The target is the UpxY family transcription antiterminator from Odoribacter splanchnicus.

Target sequence: MESVFSWYAVYTAARAEKKVKERLDQIGIENYLPLRTEYRVWSDRKKKVSVPLISGYIFVHIKEETFVPVLTTPGVVTFLKEKGKAVAIPAEQIERLRFVENQADEPLEISYEDIPAGTLVEVVRGKLGIFSKCP

Starting binder sequence: MDRFIRALFDLLRSGGLSPAFWFIILKAIRNFLREYERRSDSEEARRETREFRREYRELEREFRRRRQ

Computed backbone of the complex, before any changes:
């Protein structure tokens, strides 16, 4: 009996996506965890963190005999299903998602909102606080 | 962020997504809009968020129509 590789979405425990990726990598299961850069305020600075693009999901490229090893991986809850069956995702849709991920990985300069104390600033845009320095 | 959100909308509009995968992407858009609104502190950013939410609802309605 012959089976074929297909992509499947795997629902993970909260904040376990990267750990599940590591575990799947360790057992040789091809997977894709799309990420984006998020800026978070830490003390008085912005810090770059890498977070899952789609919270709670990782994608795996597997055959049916590999369903159980995936399900028994710590942090894995279940496969994404329709009508009780795991949903095979066409590879082209995974490639489209890779393109979306590339749009999220833009390098960003530090916002002028993080300018050191004592610098006069003027907000010229409402979103990110683009401003000019005033010596 | 708006290029990224726009790319997610483009993915949904391209068609051919399974219903379950479509809902995953739609949920991702909803979560990003919620985050974008929470981090926004200007009227311009709030207006952009409202425009994206309107577009989100249009896509959700279109998906429901196609499922009939």
């Amino acid at each position: 009996m012959e089976s074929v590789f297909s992509w499947y979405a795997v629902y993970t425990a909260a904040r376990a996506e990267k750990k599940v990726k590591e575990r799947l990598d360790q057992i040789g299961i091809e997977n894709y965890l799309p990420l984006r850069t998020e800026y978070r305020v830490w003390s008085d600075r912005k810090k770059k963190v890498s977070v899952p693009l789609i919270s709670g999901y990782i994608f795996v490229h597997i055959k049916e005999e590999t369903f159980v090893p995936v399900l028994t991986t710590p942090g894995v809850v279940t496969f994404l299903k329709e009508k009780g069956k795991a949903v095979a995702i066409p590879a082209e849709q995974i490639e489209r998602l890779r393109f979306v991920e590339n749009q999220a990985d833009e390098p960003l300069e530090i916002s002028y909102e993080d300018i050191p104390a004592g610098t006069l600033v003027e907000v010229v845009r409402g979103k990110l606080g683009i401003f000019s320095k005033c010596p | 962020m708006d290029r990224f959100i726009r790319a997610l909308f483009d993915l949904l509009r391209s068609g051919g997504l399974s219903p379950a995968f479509w809902f995953i992407i739609l949920k991702a858009i909803r979560n990003f809009l919620r985050e974008y609104e929470r981090r926004s502190d200007s009227e311009e950013a709030r207006r952009e968020t409202r425009e994206f939410r309107r577009e989100y609802r249009e896509l959700e309605r279109e998906f429901r129509r196609r499922r009939q």

All structures and binding outcomes here were predicted from computed models of the complex, not measured.

## Round 1

The starting binder served as the first template, the design to be modified and compared against. Its first helix received A to F at position 7, where alanine had rested against target V100 and Q103.

The substitution was predicted to destabilize the complex and was dropped. The variant could not be placed reliably on the target, so its contacts were unknown, but the site may have lacked room for an aromatic ring.

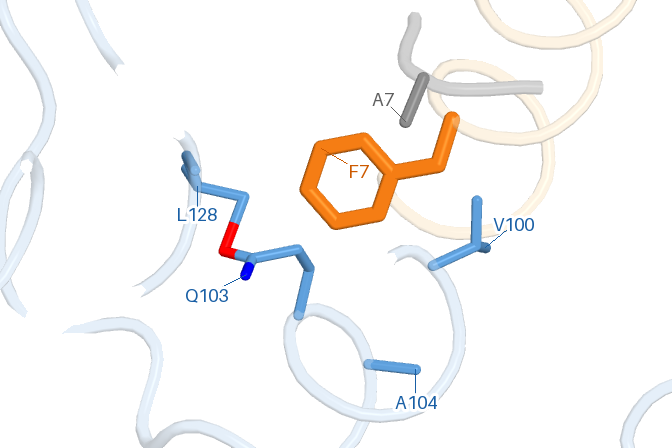
A to F at position 7 near target V100 and Q103, with the old side chain gray, the new one orange and target residues blue. Here and below, any dashes link polar atoms that lie close in one sampled model; some don't hold up in repeat predictions, and the text doesn't count them.

## Round 2

Two substitutions came together: F to L at position 4 in the first helix, and I to L at position 24 in the second. Binder F4 had contacted target R36, L53, V100 and A104, while binder I24 had met target I54, Y57 and L80.

The pair left the binder's predicted hold tighter than the template's, and both were carried forward. L4 kept the old contacts except target V100, and L24 added target F59. The binder also shifted, bringing its L8 against target L53 and its S18 into hydrogen bonds with target Q93, while its A7 and F21 lost their packing with target Q103 and F59, respectively. Leucine branches farther from the backbone than isoleucine and may have fitted the hydrophobic patch better, but neither substitution could be credited alone.

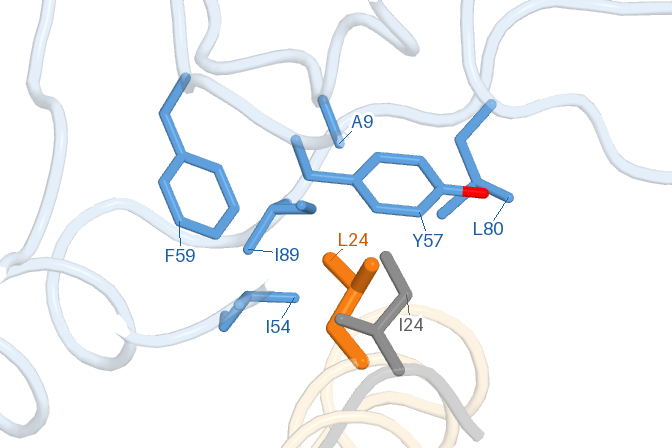
I to L at position 24, among target I54, Y57, F59 and L80.

## Round 3

The loop between those helices received S to L at position 18. Serine had hydrogen-bonded to target Q93 through both backbone and side chain.

The predicted effect on binding was neutral, and the template was retained. L18 kept the backbone bond and lay against target V87, I89 and P90. Among other adjustments, binder F21 regained target F59 and binder F23 lost target L80. The added nonpolar contact may only have offset what was given up.

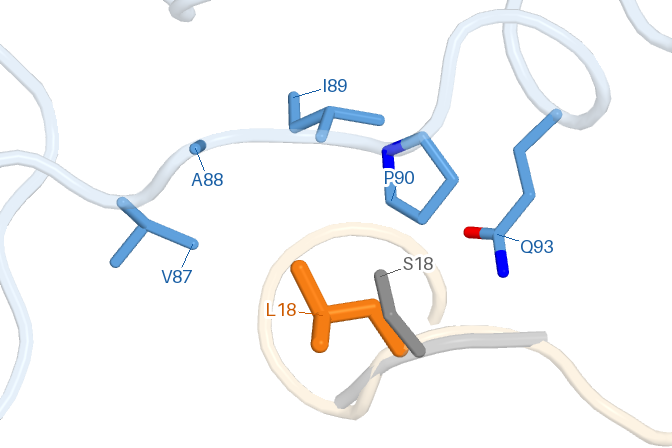
S to L at position 18, beside target V87, I89, P90 and Q93.

## Round 4

G to H at position 15, in the loop, was paired with A to P at position 28, in the second helix. The glycine had only grazed target R96, and the alanine target L53 and I54.

Together they destabilized the modelled complex, and neither was kept. H15 made a backbone hydrogen bond to target Q93 and P28 pressed against target I54, but the binder moved and its S18 lost its bonds to target Q93. Proline can distort a helix, and replacing glycine restricts a loop, so either could have been responsible.

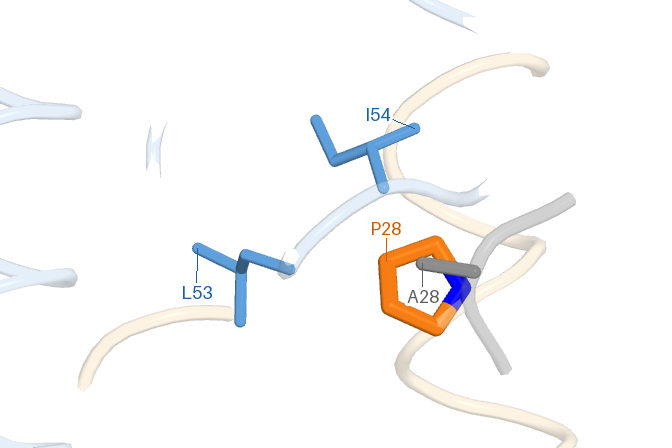
A to P at position 28, next to target L53 and I54.

## Round 5

At the start of the second helix came P to L at position 19. Proline had made only glancing contact with target E82.

The substitution tightened the predicted hold, and the variant became the template. Leucine hardly engaged target E82 either, and binder F21 lost its contact with target I89. The contacts did not explain the gain.

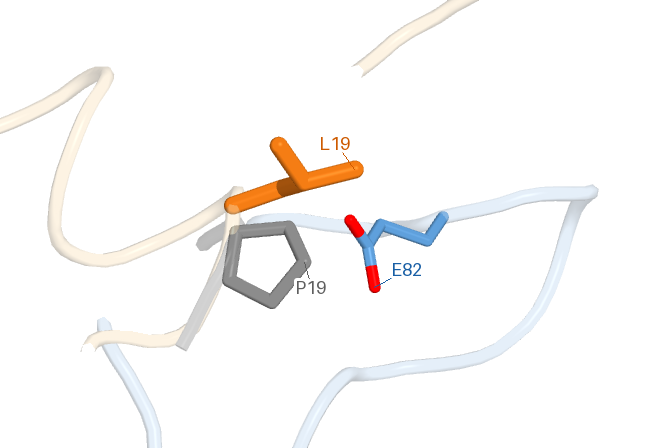
P to L at position 19, near target E82.

## Round 6

The first helix received L to E at position 11, where leucine had lain against target R96.

Judged against the template, the effect was a reduction in predicted binding, so leucine stayed. E11 formed a salt bridge with target R96 and touched target V100, while binder S18 lost its backbone bond to target Q93. The ion pair probably did not repay the cost of drawing a carboxylate out of water into partly nonpolar surroundings.

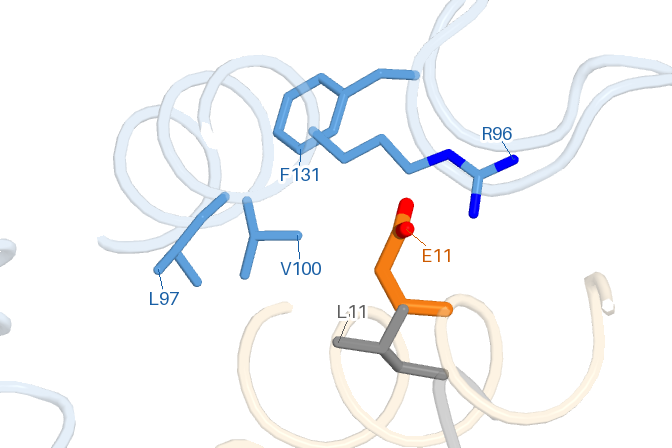
L to E at position 11, facing target R96, L97 and V100.

## Round 7

M to I at position 1 accompanied L to K at position 24. The terminal methionine had no lasting contact with the target, whereas the leucine had nestled among target I54, Y57, F59 and L80.

The pair was predicted to destabilize the complex severely and was discarded. No dependable binding arrangement emerged. Placing a charged lysine in a hydrophobic patch was the likelier cause, although the substitutions were not tested separately.

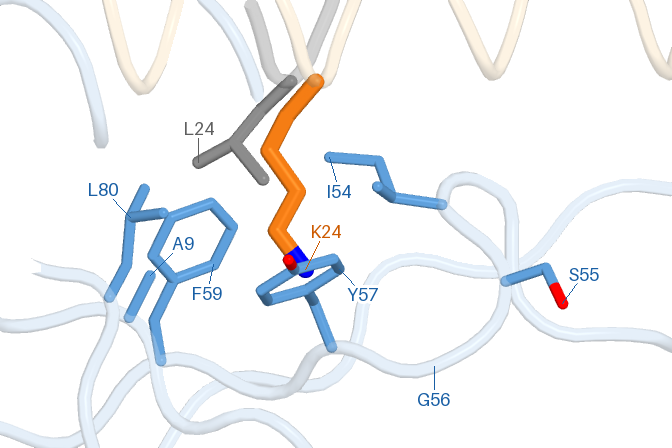
L to K at position 24, with the variant overlaid on the template's pose near target I54, Y57, F59 and L80.

## Round 8

S to L at position 18 was tried again, now beside binder L19. As before, serine had bonded to target Q93 through backbone and side chain.

This left the predicted hold looser, and serine was retained. L18 again met target V87, I89 and P90 and kept the backbone bond, but the binder shifted. Its F21 gained target F59 and I89, while its F23 lost both Y57 and L80 of the target. In both backgrounds, leucine appeared to gain local packing at the expense of a hydrogen bond and of binder F23, with the balance perhaps depending on the neighboring residue.

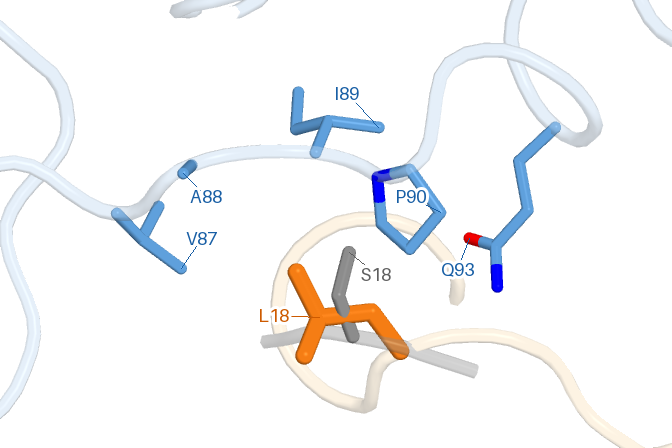
S to L at position 18, with the old binder overlaid on the new pose near target V87, I89, P90 and Q93.

## Round 9

The second helix received F to M at position 21. In the template, the ring had contacted target Q93 and L97.

The computed effect on binding was an improvement, and methionine was carried forward. M21 stayed against target Q93 and exchanged target L97 for F59. Its flexible, unbranched side chain may have followed this surface more closely than a rigid ring could.

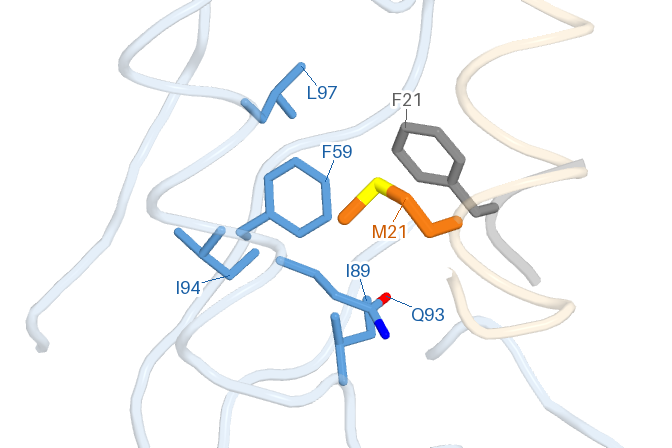
F to M at position 21, among target F59, I89, Q93 and L97.

## Round 10

Early in the first helix came R to V at position 3. By this stage, arginine only brushed target Q103 and E106.

The predicted stability of the complex was essentially unchanged, and the template stood. Valine made only faint contact with target Q103. The starting binder's salt bridge from R3 to target E106 had already lapsed, which probably left little to lose.

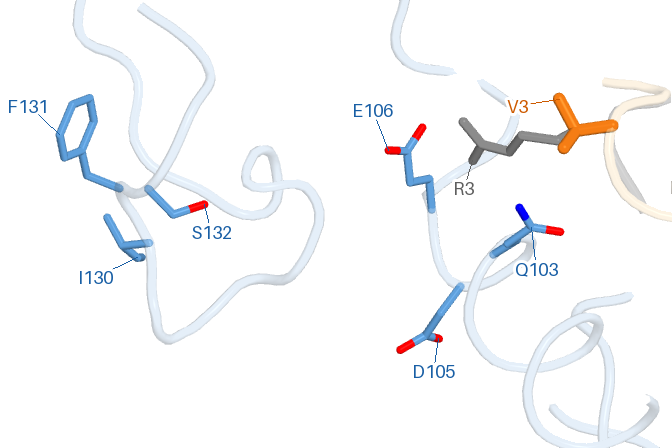
R to V at position 3, near target Q103 and E106.

## Round 11

Next in the same helix was D to A at position 2, where aspartate had no consistent partner on the target.

The predicted hold remained about as it was, and the substitution was not adopted. Alanine found no partner either. Elsewhere, binder L17 met target R96 and binder R39 formed a salt bridge with target E38, without evident benefit.

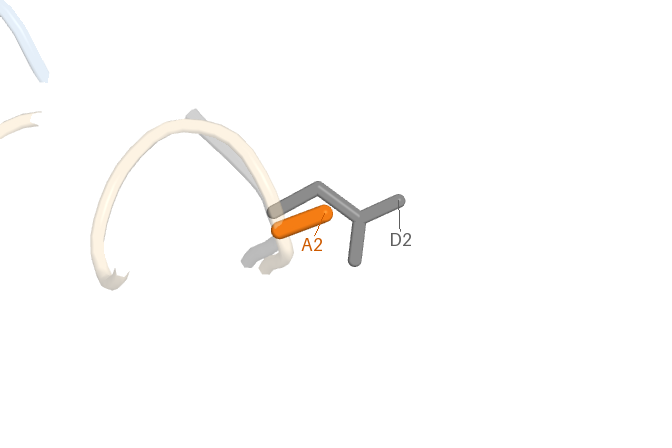
D to A at position 2, with the old binder overlaid on the new pose and no target residue close enough to draw.

## Round 12

Farther along the second helix came F to L at position 32. Phenylalanine had leaned on target R36 and L53.

The effect on predicted binding was favorable, and this variant became the template. L32 kept only the contact with target R36. A smaller nonpolar side chain may have sat more comfortably along that arginine, though no new contact accounted for the gain.

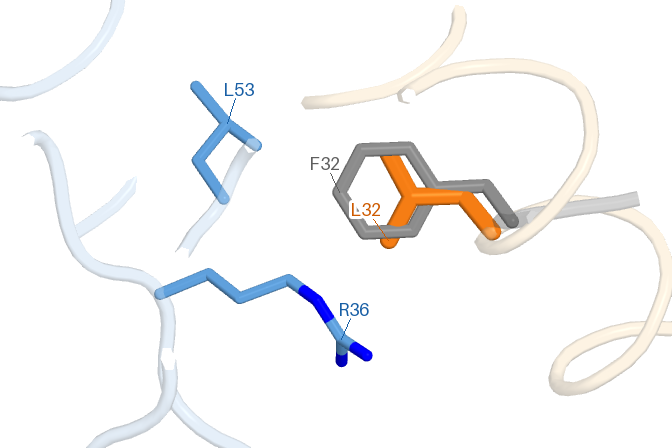
F to L at position 32, beside target R36 and L53.

## Round 13

The third helix received R to A at position 67, where arginine had lain away from the interface.

The modelled complex was about as stable as before, and the template was kept. Alanine was also out of the target's reach, consistent with a position contributing little to binding.

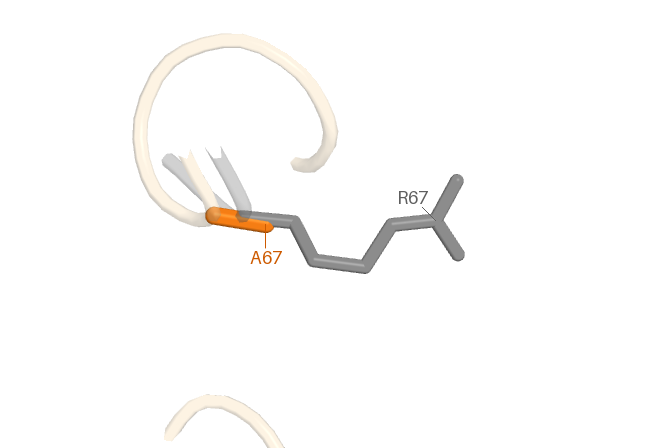
R to A at position 67, with no target residue near enough to show.

## Round 14

The loop after the second helix received D to S at position 41. Aspartate had made no persistent contact with the target.

The expected hold stayed much the same, so the template did too. Serine likewise did not engage the target, suggesting that the charge here mattered little to the interface.

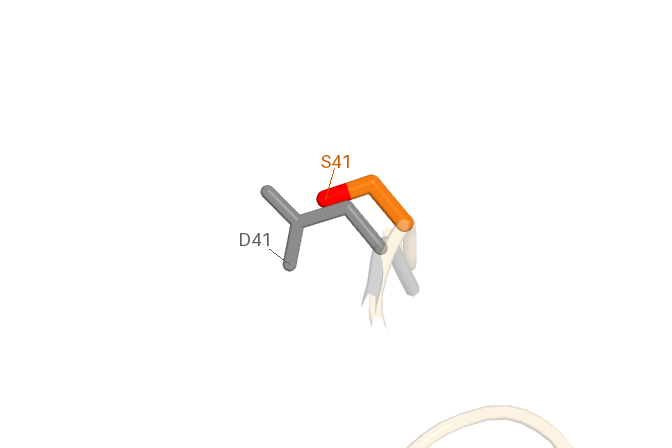
D to S at position 41, with no target residue within drawing distance.

## Round 15

In the second helix came E to Q at position 35. Glutamate had formed a salt bridge with target R36 while lying against the similarly charged target E38.

The effect on predicted binding was neutral, and glutamate remained. Q35 hydrogen-bonded to both target residues, while binder A28 lost contact with target I54. Relief of charge repulsion may have balanced the loss of the salt bridge.

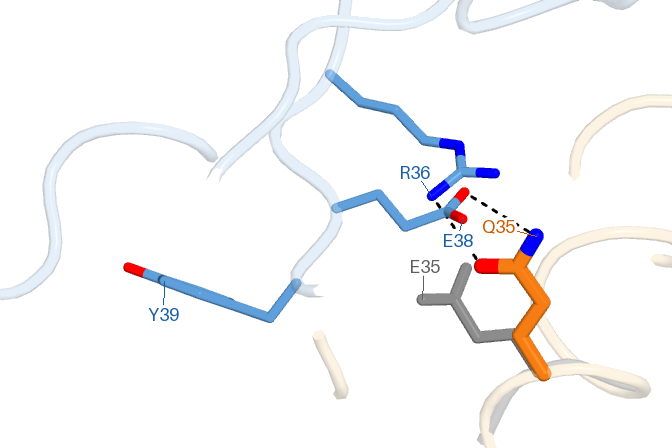
E to Q at position 35, near target R36, E38 and Y39.

## Round 16

Late in the second helix came R to Q at position 39, where arginine had scarcely reached target Y39.

The substitution left the complex's predicted stability about unchanged and was not kept. Glutamine had no sustained contact with the target, so the arginine's marginal contact was probably dispensable.

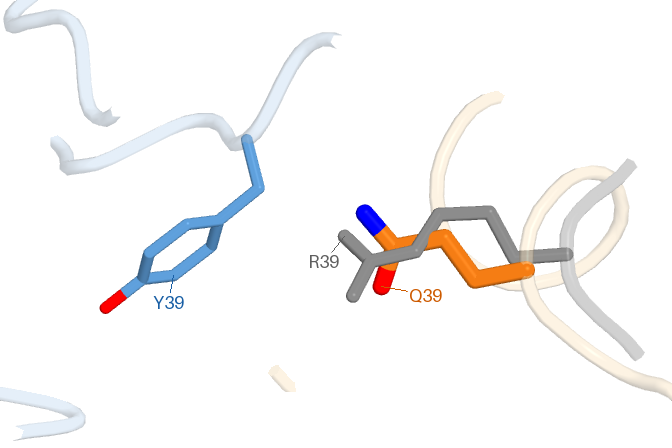
R to Q at binder position 39, near target Y39.

## The resulting design

The best design was the template from round 12, with leucine at positions 4, 19, 24 and 32 and methionine at position 21. It was predicted to bind far better than the starting binder, and its interface was modelled with confidence.

Final binder sequence: MDRLIRALFDLLRSGGLSLAMWFLILKAIRNLLREYERRSDSEEARRETREFRREYRELEREFRRRRQ

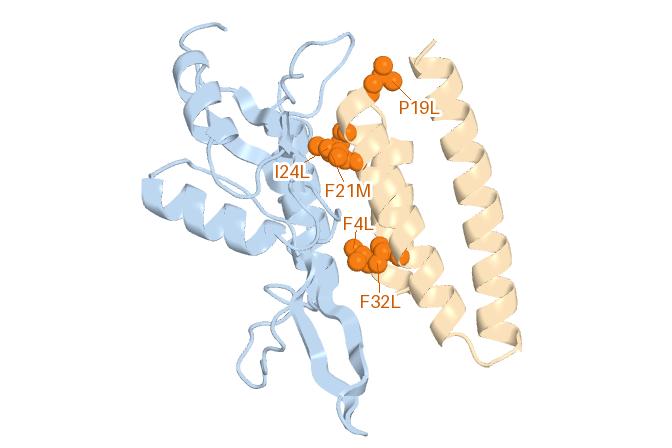
The whole final complex, with the target pale blue, the binder pale orange and side chains that differ from the start as orange spheres.

The predictions favored a nonpolar center built largely from medium-sized aliphatic side chains. Binder L24 sat among target I54, Y57, F59 and L80, supported by binder M21 on target F59 and the aromatic binder F23 on target Y57 and L80. Binder L4 and L32 lay against target R36, while binder L8 and L11 covered the target helix around V100. Leucine was also favored over proline at position 19, for unclear reasons.

Polar contacts bordered this center. Binder S14 and G15 hydrogen-bonded to target R96, and binder G16 and S18 to target Q93. Position 35 accepted either glutamate or glutamine beside target R36, and removing the charge at binder position 2, 3, 39, 41 or 67 made little predicted difference.

The predictions argued against a bulky ring at position 7, a negative charge at 11 and leucine at 18 alongside L19. Less certainly, because the substitutions came in pairs, they also disfavored lysine at 24 and either histidine at 15 or proline at 28. Overall, they favored well-fitted nonpolar side chains and an intact hydrogen-bonding loop over simply adding contacts.